EagT6 is a protein of the type VI secretion system of Pseudomonas aeruginosa. The site considered here was a face of its β-sheet, bordered by a helix and by charged and polar loops.

Target sequence: MTLYRLHEADLEIPDAWQDQSINIFKLPASGPAREASFVISRDASQGDAPFADYVARQLENAEKQLPGFKLHKRWDINIHGHAAVLLDYQWQREGRDLMLRQVFIERRPAVLITTLTTTPADLPHHEPAWKQAMQTLVPRPTPS

Starting minibinder, 91 residues: NKVKMSDFDLAILVVLFQRIRRTWDNSRSDENMKLINALLTTAVNRFPIPESIIKYLELAKDENGNEYYKAKPEDMEKIFEEFKEFLKTLQ

Here is the predicted structure of the unmutated complex.
């Protein structure tokens, strides 16, 4: 049994239950910027792979799956003692661009992934709130 | 006519398919295919997934009689290709 904490409640769940949670936030339209999304997901598939190789695979998959893919930024960063990588990339449909800012945060037993989706033009308008949220992101210690 | 989807819904769908891809890349186990099918079922039920993808899916029932969409492992790369083509058509 493992203590599982939701925003609204705590419960004990069997150890055999696999957490498949996704957190989805809508960022409201603000001035010229349209609404955007901020998604938190978990990926337990890193295994023994070096984190850099894990991230390279994610980048390769994004390039393979998304039409008009263009990488803008790749930064190695640290999030409260955890190795992390920020990827900014866009993809294009019918002449319209979407911009993703993904931060992969190495953590056992699962990589924590945050994804901001907006447009290249809107990104500067959402960035202050995004930065504040990310500055307060403190990964919990791995339970023993 | 071109399919319309809000940028918000599209952002969620892209993240959902990135998760499907990671699960597929991880292993071809029955457990991972069950997760992929659940994620595909969510996609079909919540988003205007095109027939070019749905044709690879079989409507099936689980042990409790609940309907879900089932993909064959050999069709997964075709599904990913069709998803990329679908993304190209969105307004």
């Amino acid at each position: 049994m493992t203590l599982y904490r939701l925003h609204e409640a705590d419960l004990e769940i069997p150890d055999a239950w696999q957490d498949q949670s996704i957190n989805i936030f809508k960022l409201p339209a603000s001035g010229p910027a349209r609404e955007a999304s901020f998604v938190i997901s978990r990926d337990a598939s890193q295994g023994d792979a070096p984190f850099a190789d894990y991230v390279a695979r994610q980048l390769e998959n994004a390039e393979k799956q998304l039409p008009g893919f263009k990488l803008h930024k790749r930064w190695d960063i640290n999030i409260h003692g955890h190795a992390a990588v920020l990827l900014d990339y866009q993809w294009q449909r019918e002449g319209r661009d979407l911009m993703l800012r993904q931060v992969f945060i190495e953590r056992r037993p699962a990589v924590l992934i945050t994804t901001l989706t907006t447009t290249p033009a809107d990104l500067p308008h959402h960035e202050p709130a995004w930065k504040q949220a990310m500055q307060t992101l403190v990964p919990r210690p791995t339970p023993s | 006519n071109k399919v319309k989807m809000s940028d918000f819904d599209l952002a969620i769908l892209v993240v959902l398919f990135q998760r499907i891809r990671r699960t597929w890349d991880n292993s071809r186990s029955d457990e991972n295919m069950k997760l992929i099918n659940a994620l595909l079922t969510t996609a079909v039920n919540r988003f205007p997934i095109p027939e070019s993808i749905i044709k690879y899916l079989e409507l099936a029932k689980d042990e409790n009689g609940n309907e879900y969409y089932k993909a064959k492992p050999e069709d997964m790369e075709k599904i990913f290709e069709e998803f990329k083509e679908f993304l190209k058509t969105l307004q």

The binder laid helix 1 across the sheet, while helix 4 and the tail met the target around Q65, P67 and R93. All structures and binding effects came from computation rather than measurement. Each variant was made from, and compared with, the best design so far, called the template.

The swap L90->V, in the binder's tail, strengthened predicted binding, and this variant became the template. Leucine had rested against target R93; valine kept that contact and added a hydrogen bond through its backbone. The shorter side chain may have let the tail settle closer.

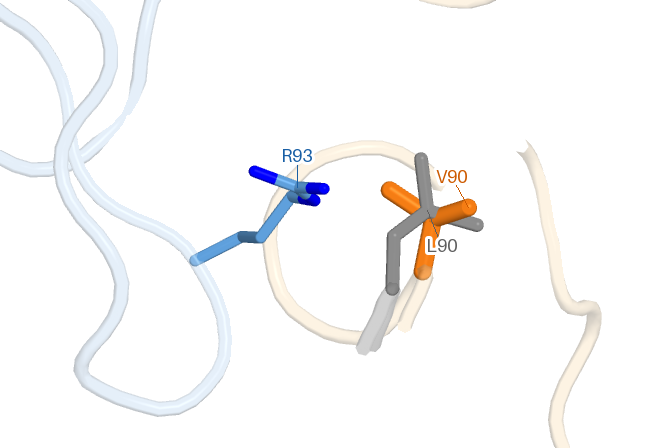
L90->V beside target R93, with the old side chain gray, the new one orange and the target's residue blue. Here and below, any dashes link polar atoms that lie close in one sampled model; the text goes by what most predictions agree on, which may be fewer bonds.

Combining K84->D in helix 4 with Q91->N at the C-terminus gave a far poorer predicted binder. K84 had lain against target K64 and Q65, hydrogen-bonding to the K64 backbone, whereas Q91 only grazed the target. The variant could not be placed reliably, so no new contacts explained the loss.

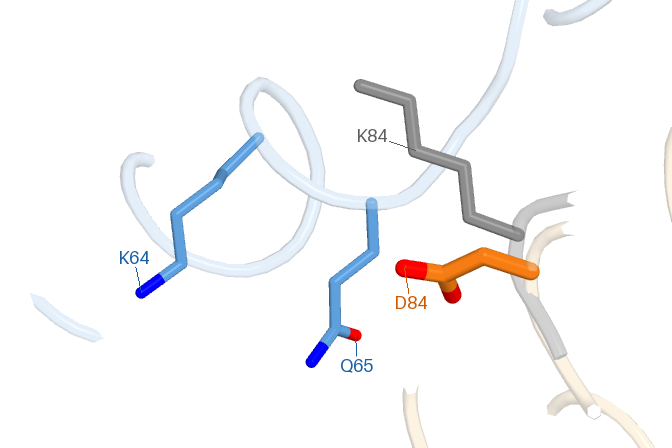
K84->D with target K64 and Q65.

With D7->E in helix 1 and V90->Q in the tail, predicted binding was much weaker. D7 had formed salt bridges with target R34, R93 and R96 and touched L98. The longer glutamate retained R93 and R96 but lost R34 and L98, while Q90 left R93 for a backbone hydrogen bond with target E94. Either swap could have been responsible.

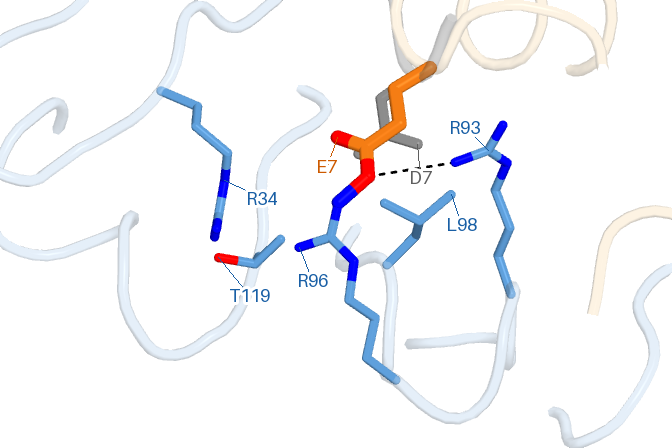
D7->E among target R34, R93, R96 and L98.

F8->G, early in helix 1, weakened predicted binding. The phenyl ring had covered target I24, K26 and S37, but glycine scarcely reached S37. Lost packing and glycine's low helix propensity were both plausible causes.

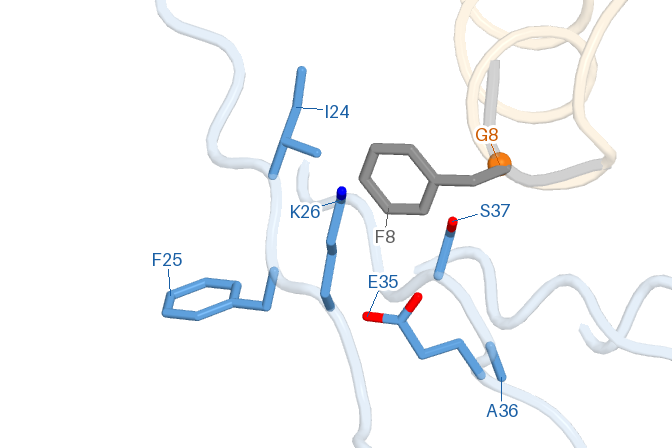
F8->G near target I24, K26 and S37.

The variant carrying D7->Y and Q91->D was a much poorer predicted binder. Tyrosine lay against target R34, E35 and L98 and hydrogen-bonded to D122 and the E35 backbone, but the salt bridges of D7 were gone. D91 paired with target R96, apparently without making up for the missing acid in helix 1, although the swaps were not separated.

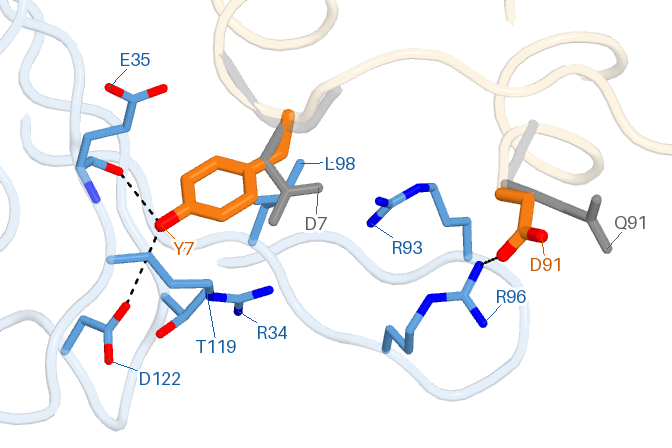
D7->Y and Q91->D with target R34, E35, R93, R96 and D122.

Predicted binding was also far weaker after V14->L in helix 1 and F83->Q in helix 4. V14 had fitted against target L66 and W91, whereas leucine met only W91. Glutamine largely gave up the contact F83 had made with target Q65. Poorer nonpolar packing at either position could have accounted for this.

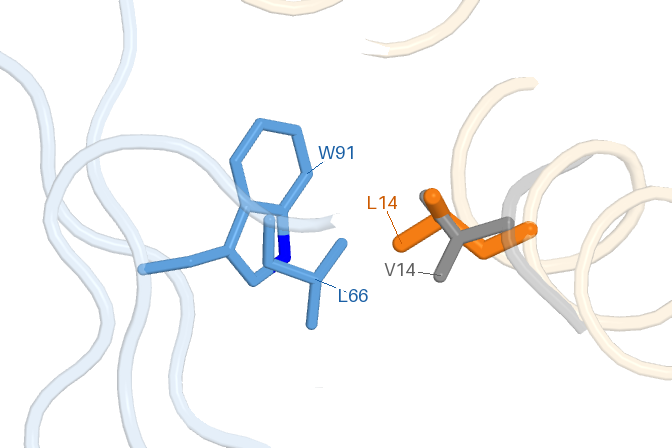
V14->L beside target L66 and W91.

Q18->W, midway along helix 1, produced a far poorer predicted binder by itself. Glutamine had hydrogen-bonded to target Y89 and Q102 in the sheet. Tryptophan instead pressed against those residues and L100, and bonded to Q65. This spot seemed to favor a compact amide, which can both donate and accept hydrogen bonds, over a bulky ring.

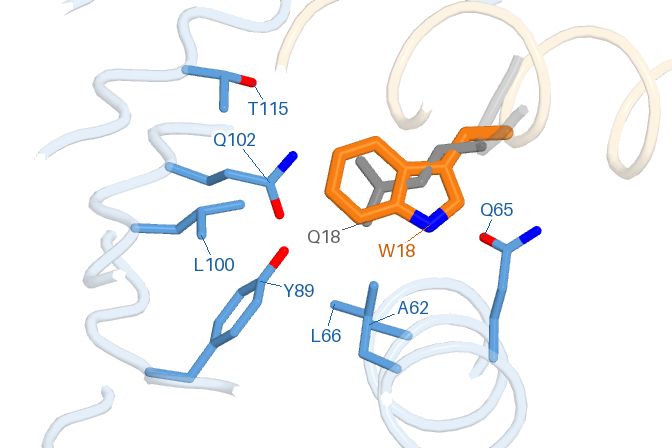
Q18->W among target Q65, Y89, L100 and Q102.

Together, F8->A and R19->K in helix 1 left predicted binding slightly weaker. Alanine touched target E35 in place of I24, K26 and S37. Lysine kept arginine's hydrogen bond to the target Q20 side chain, lost the one to its backbone, and reached I22 and the R42 backbone. Elsewhere, binder D7 lost its salt bridge with target R93, so the small decline had several possible sources.

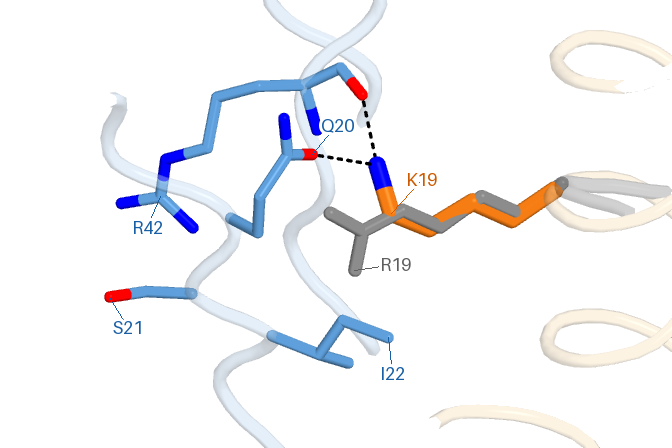
R19->K with target Q20, I22 and R42.

K84->N left predicted binding essentially unchanged. Asparagine hydrogen-bonded to the backbone of target Q65, where lysine had used that of K64, suggesting that helix 4 did not need a positive charge here.

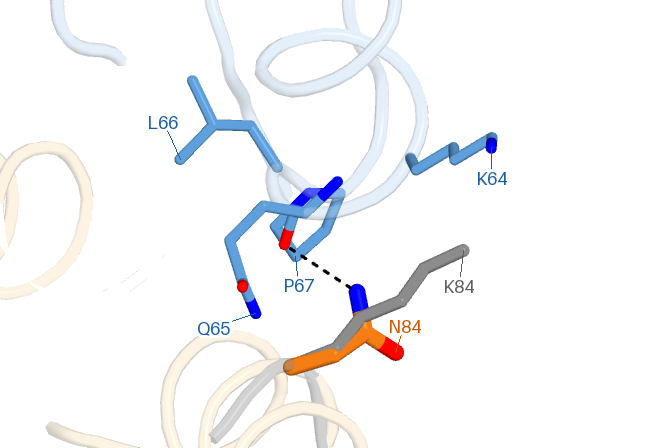
K84->N beside target K64 and Q65.

Swapping D25->N, late in helix 1, along with K84->H gave a comparable predicted binder. N25 retained the hydrogen bond to target N61 but, being neutral, lost the salt bridge with R57. Histidine exchanged the target K64 backbone for that of Q65 and leaned on P67. These changes were either minor or offset one another.

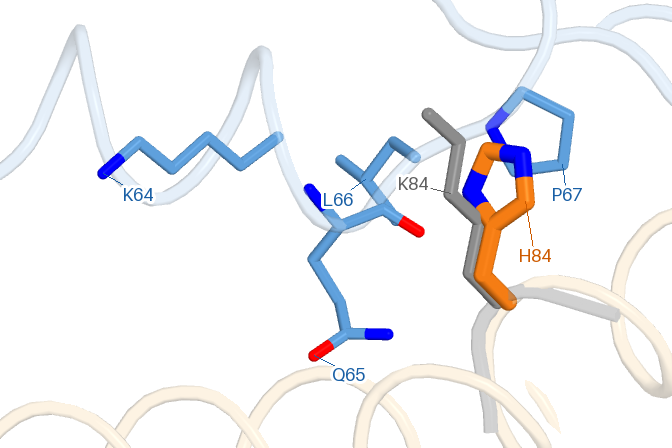
K84->H with target K64, Q65 and P67.

After A11->G in helix 1 and K84->V, predicted binding again stayed about the same. A11 had sat against target T117, which glycine only brushed. Valine still touched target Q65 but could offer no side-chain hydrogen bond, a further sign that position 84 was tolerant. The template still carried only L90->V.

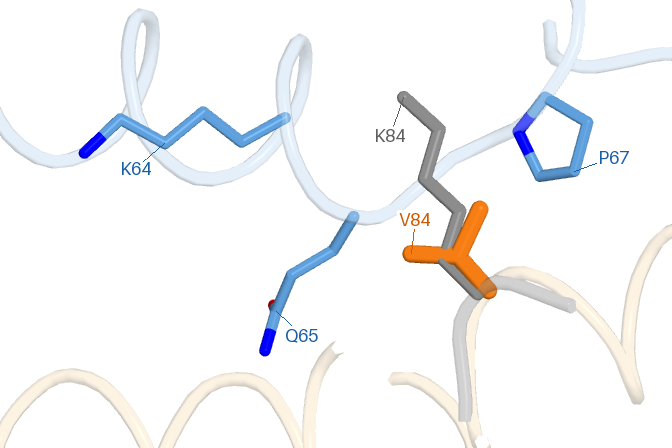
K84->V near target K64, Q65 and P67.

Pairing F8->A with A11->G made a better predicted binder, which became the template. A8 lost the ring's contact with target I24 but nestled against K26, E35, A36 and S37, with a backbone hydrogen bond to S37. G11 hardly touched the target. Nearby, binder D9 gained a salt bridge with target K26, and binder I12 reached S37.

Shrinking both side chains, about a turn apart, may have let the helix lie closer to the sheet. Neither swap had brought a gain with its earlier partner, consistent with an effect that needed both.

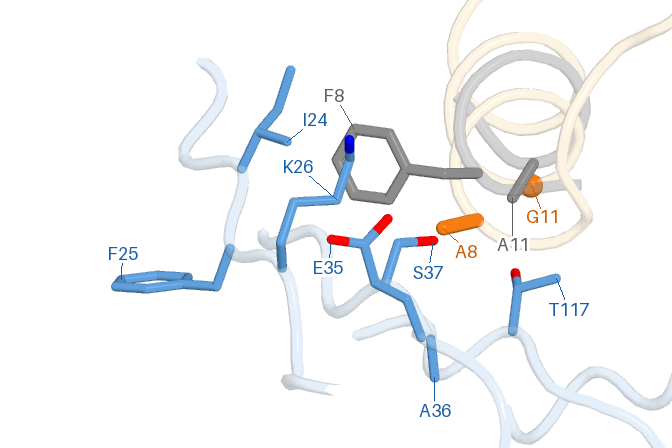
F8->A and A11->G with target K26, E35, A36, S37 and T117.

On this template, R19->K with K84->H made predicted binding slightly stronger, and both were carried forward. Lysine gave up arginine's packing against target Q20 and I22 and its bond to the Q20 backbone, but hydrogen-bonded to the Q20 side chain and R42 backbone. At position 84, the hydrogen bond again moved from the backbone of target K64 to that of Q65, and the histidine ring met P67.

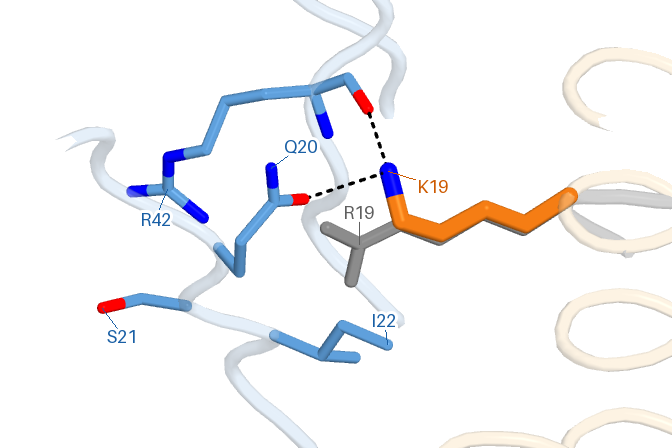
R19->K near target Q20, I22 and R42.

The reversal H84->K made no appreciable difference to predicted binding, and the template kept histidine. Lysine returned to the target K64 backbone and let go of P67. Since the two residues were interchangeable here, the preceding small gain probably owed more to K19.

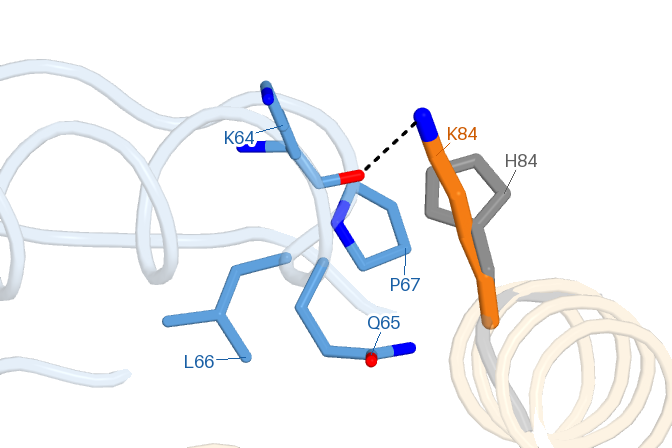
H84->K beside target K64, Q65 and P67.

A poorer predicted binder resulted from V14->Y together with K88->N in helix 4. Tyrosine kept target L66, reached Q65 and L100 and hydrogen-bonded to Y89, but lost valine's contact with W91. N88 stayed against target P67 while its backbone bond shifted from E94 to R93. As with leucine, a larger residue at 14 may have fitted less well, though neither was tested alone.

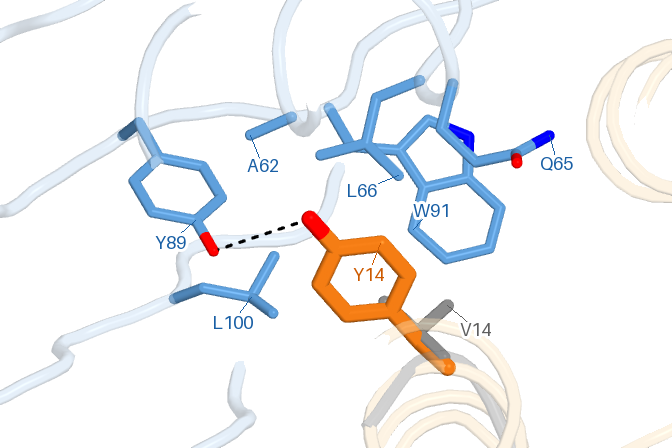
V14->Y among target Q65, L66, Y89, W91 and L100.

Predicted binding held level with L35->I in helix 2, and the swap was not kept. Both isomers rested against target Q20, so the position of the branch seemed to matter little.

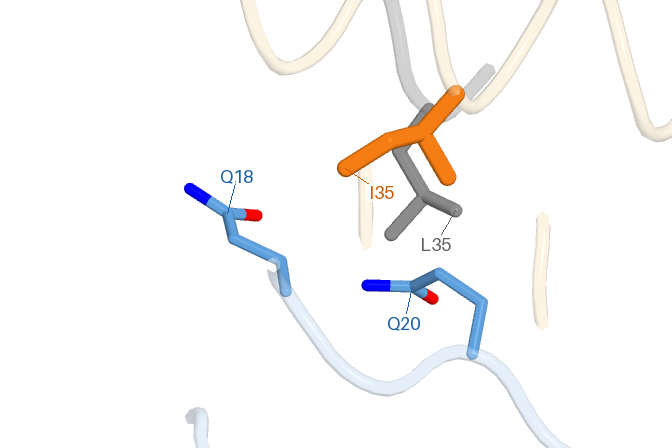
L35->I with target Q18 and Q20.

The best design overall combined F8->A, A11->G, R19->K, K84->H and L90->V. It was a far better predicted binder than the start, and its interface was modelled with confidence.

Final sequence: NKVKMSDADLGILVVLFQKIRRTWDNSRSDENMKLINALLTTAVNRFPIPESIIKYLELAKDENGNEYYKAKPEDMEKIFEEFHEFLKTVQ

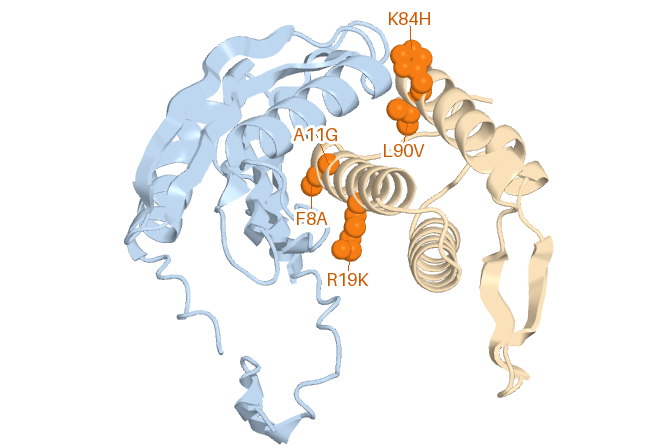
The final complex, with the target pale blue, the binder pale orange and side chains that differ from the start as orange spheres.

The predictions favored a binder whose helix 1 carried the interface. It did best with aspartate at 7 facing the target's arginines, and with alanine at 8 and glycine at 11 together against the sheet. Further along, the preferred residues were a compact valine at 14 against target L66 and W91, glutamine at 18 bonding to target Y89 and Q102 and, more tentatively, lysine at 19. Helix 4 supplied packing around target Q65 and P67, and valine suited tail position 90 better than leucine. Position 84 accepted lysine, histidine, asparagine and, in a paired swap, valine.

The clearest things to avoid were tryptophan at 18 and glycine at 8. Replacing D7, enlarging V14, making F83 polar and placing an acid at 84 also accompanied weaker predicted binding, but each only alongside a second swap.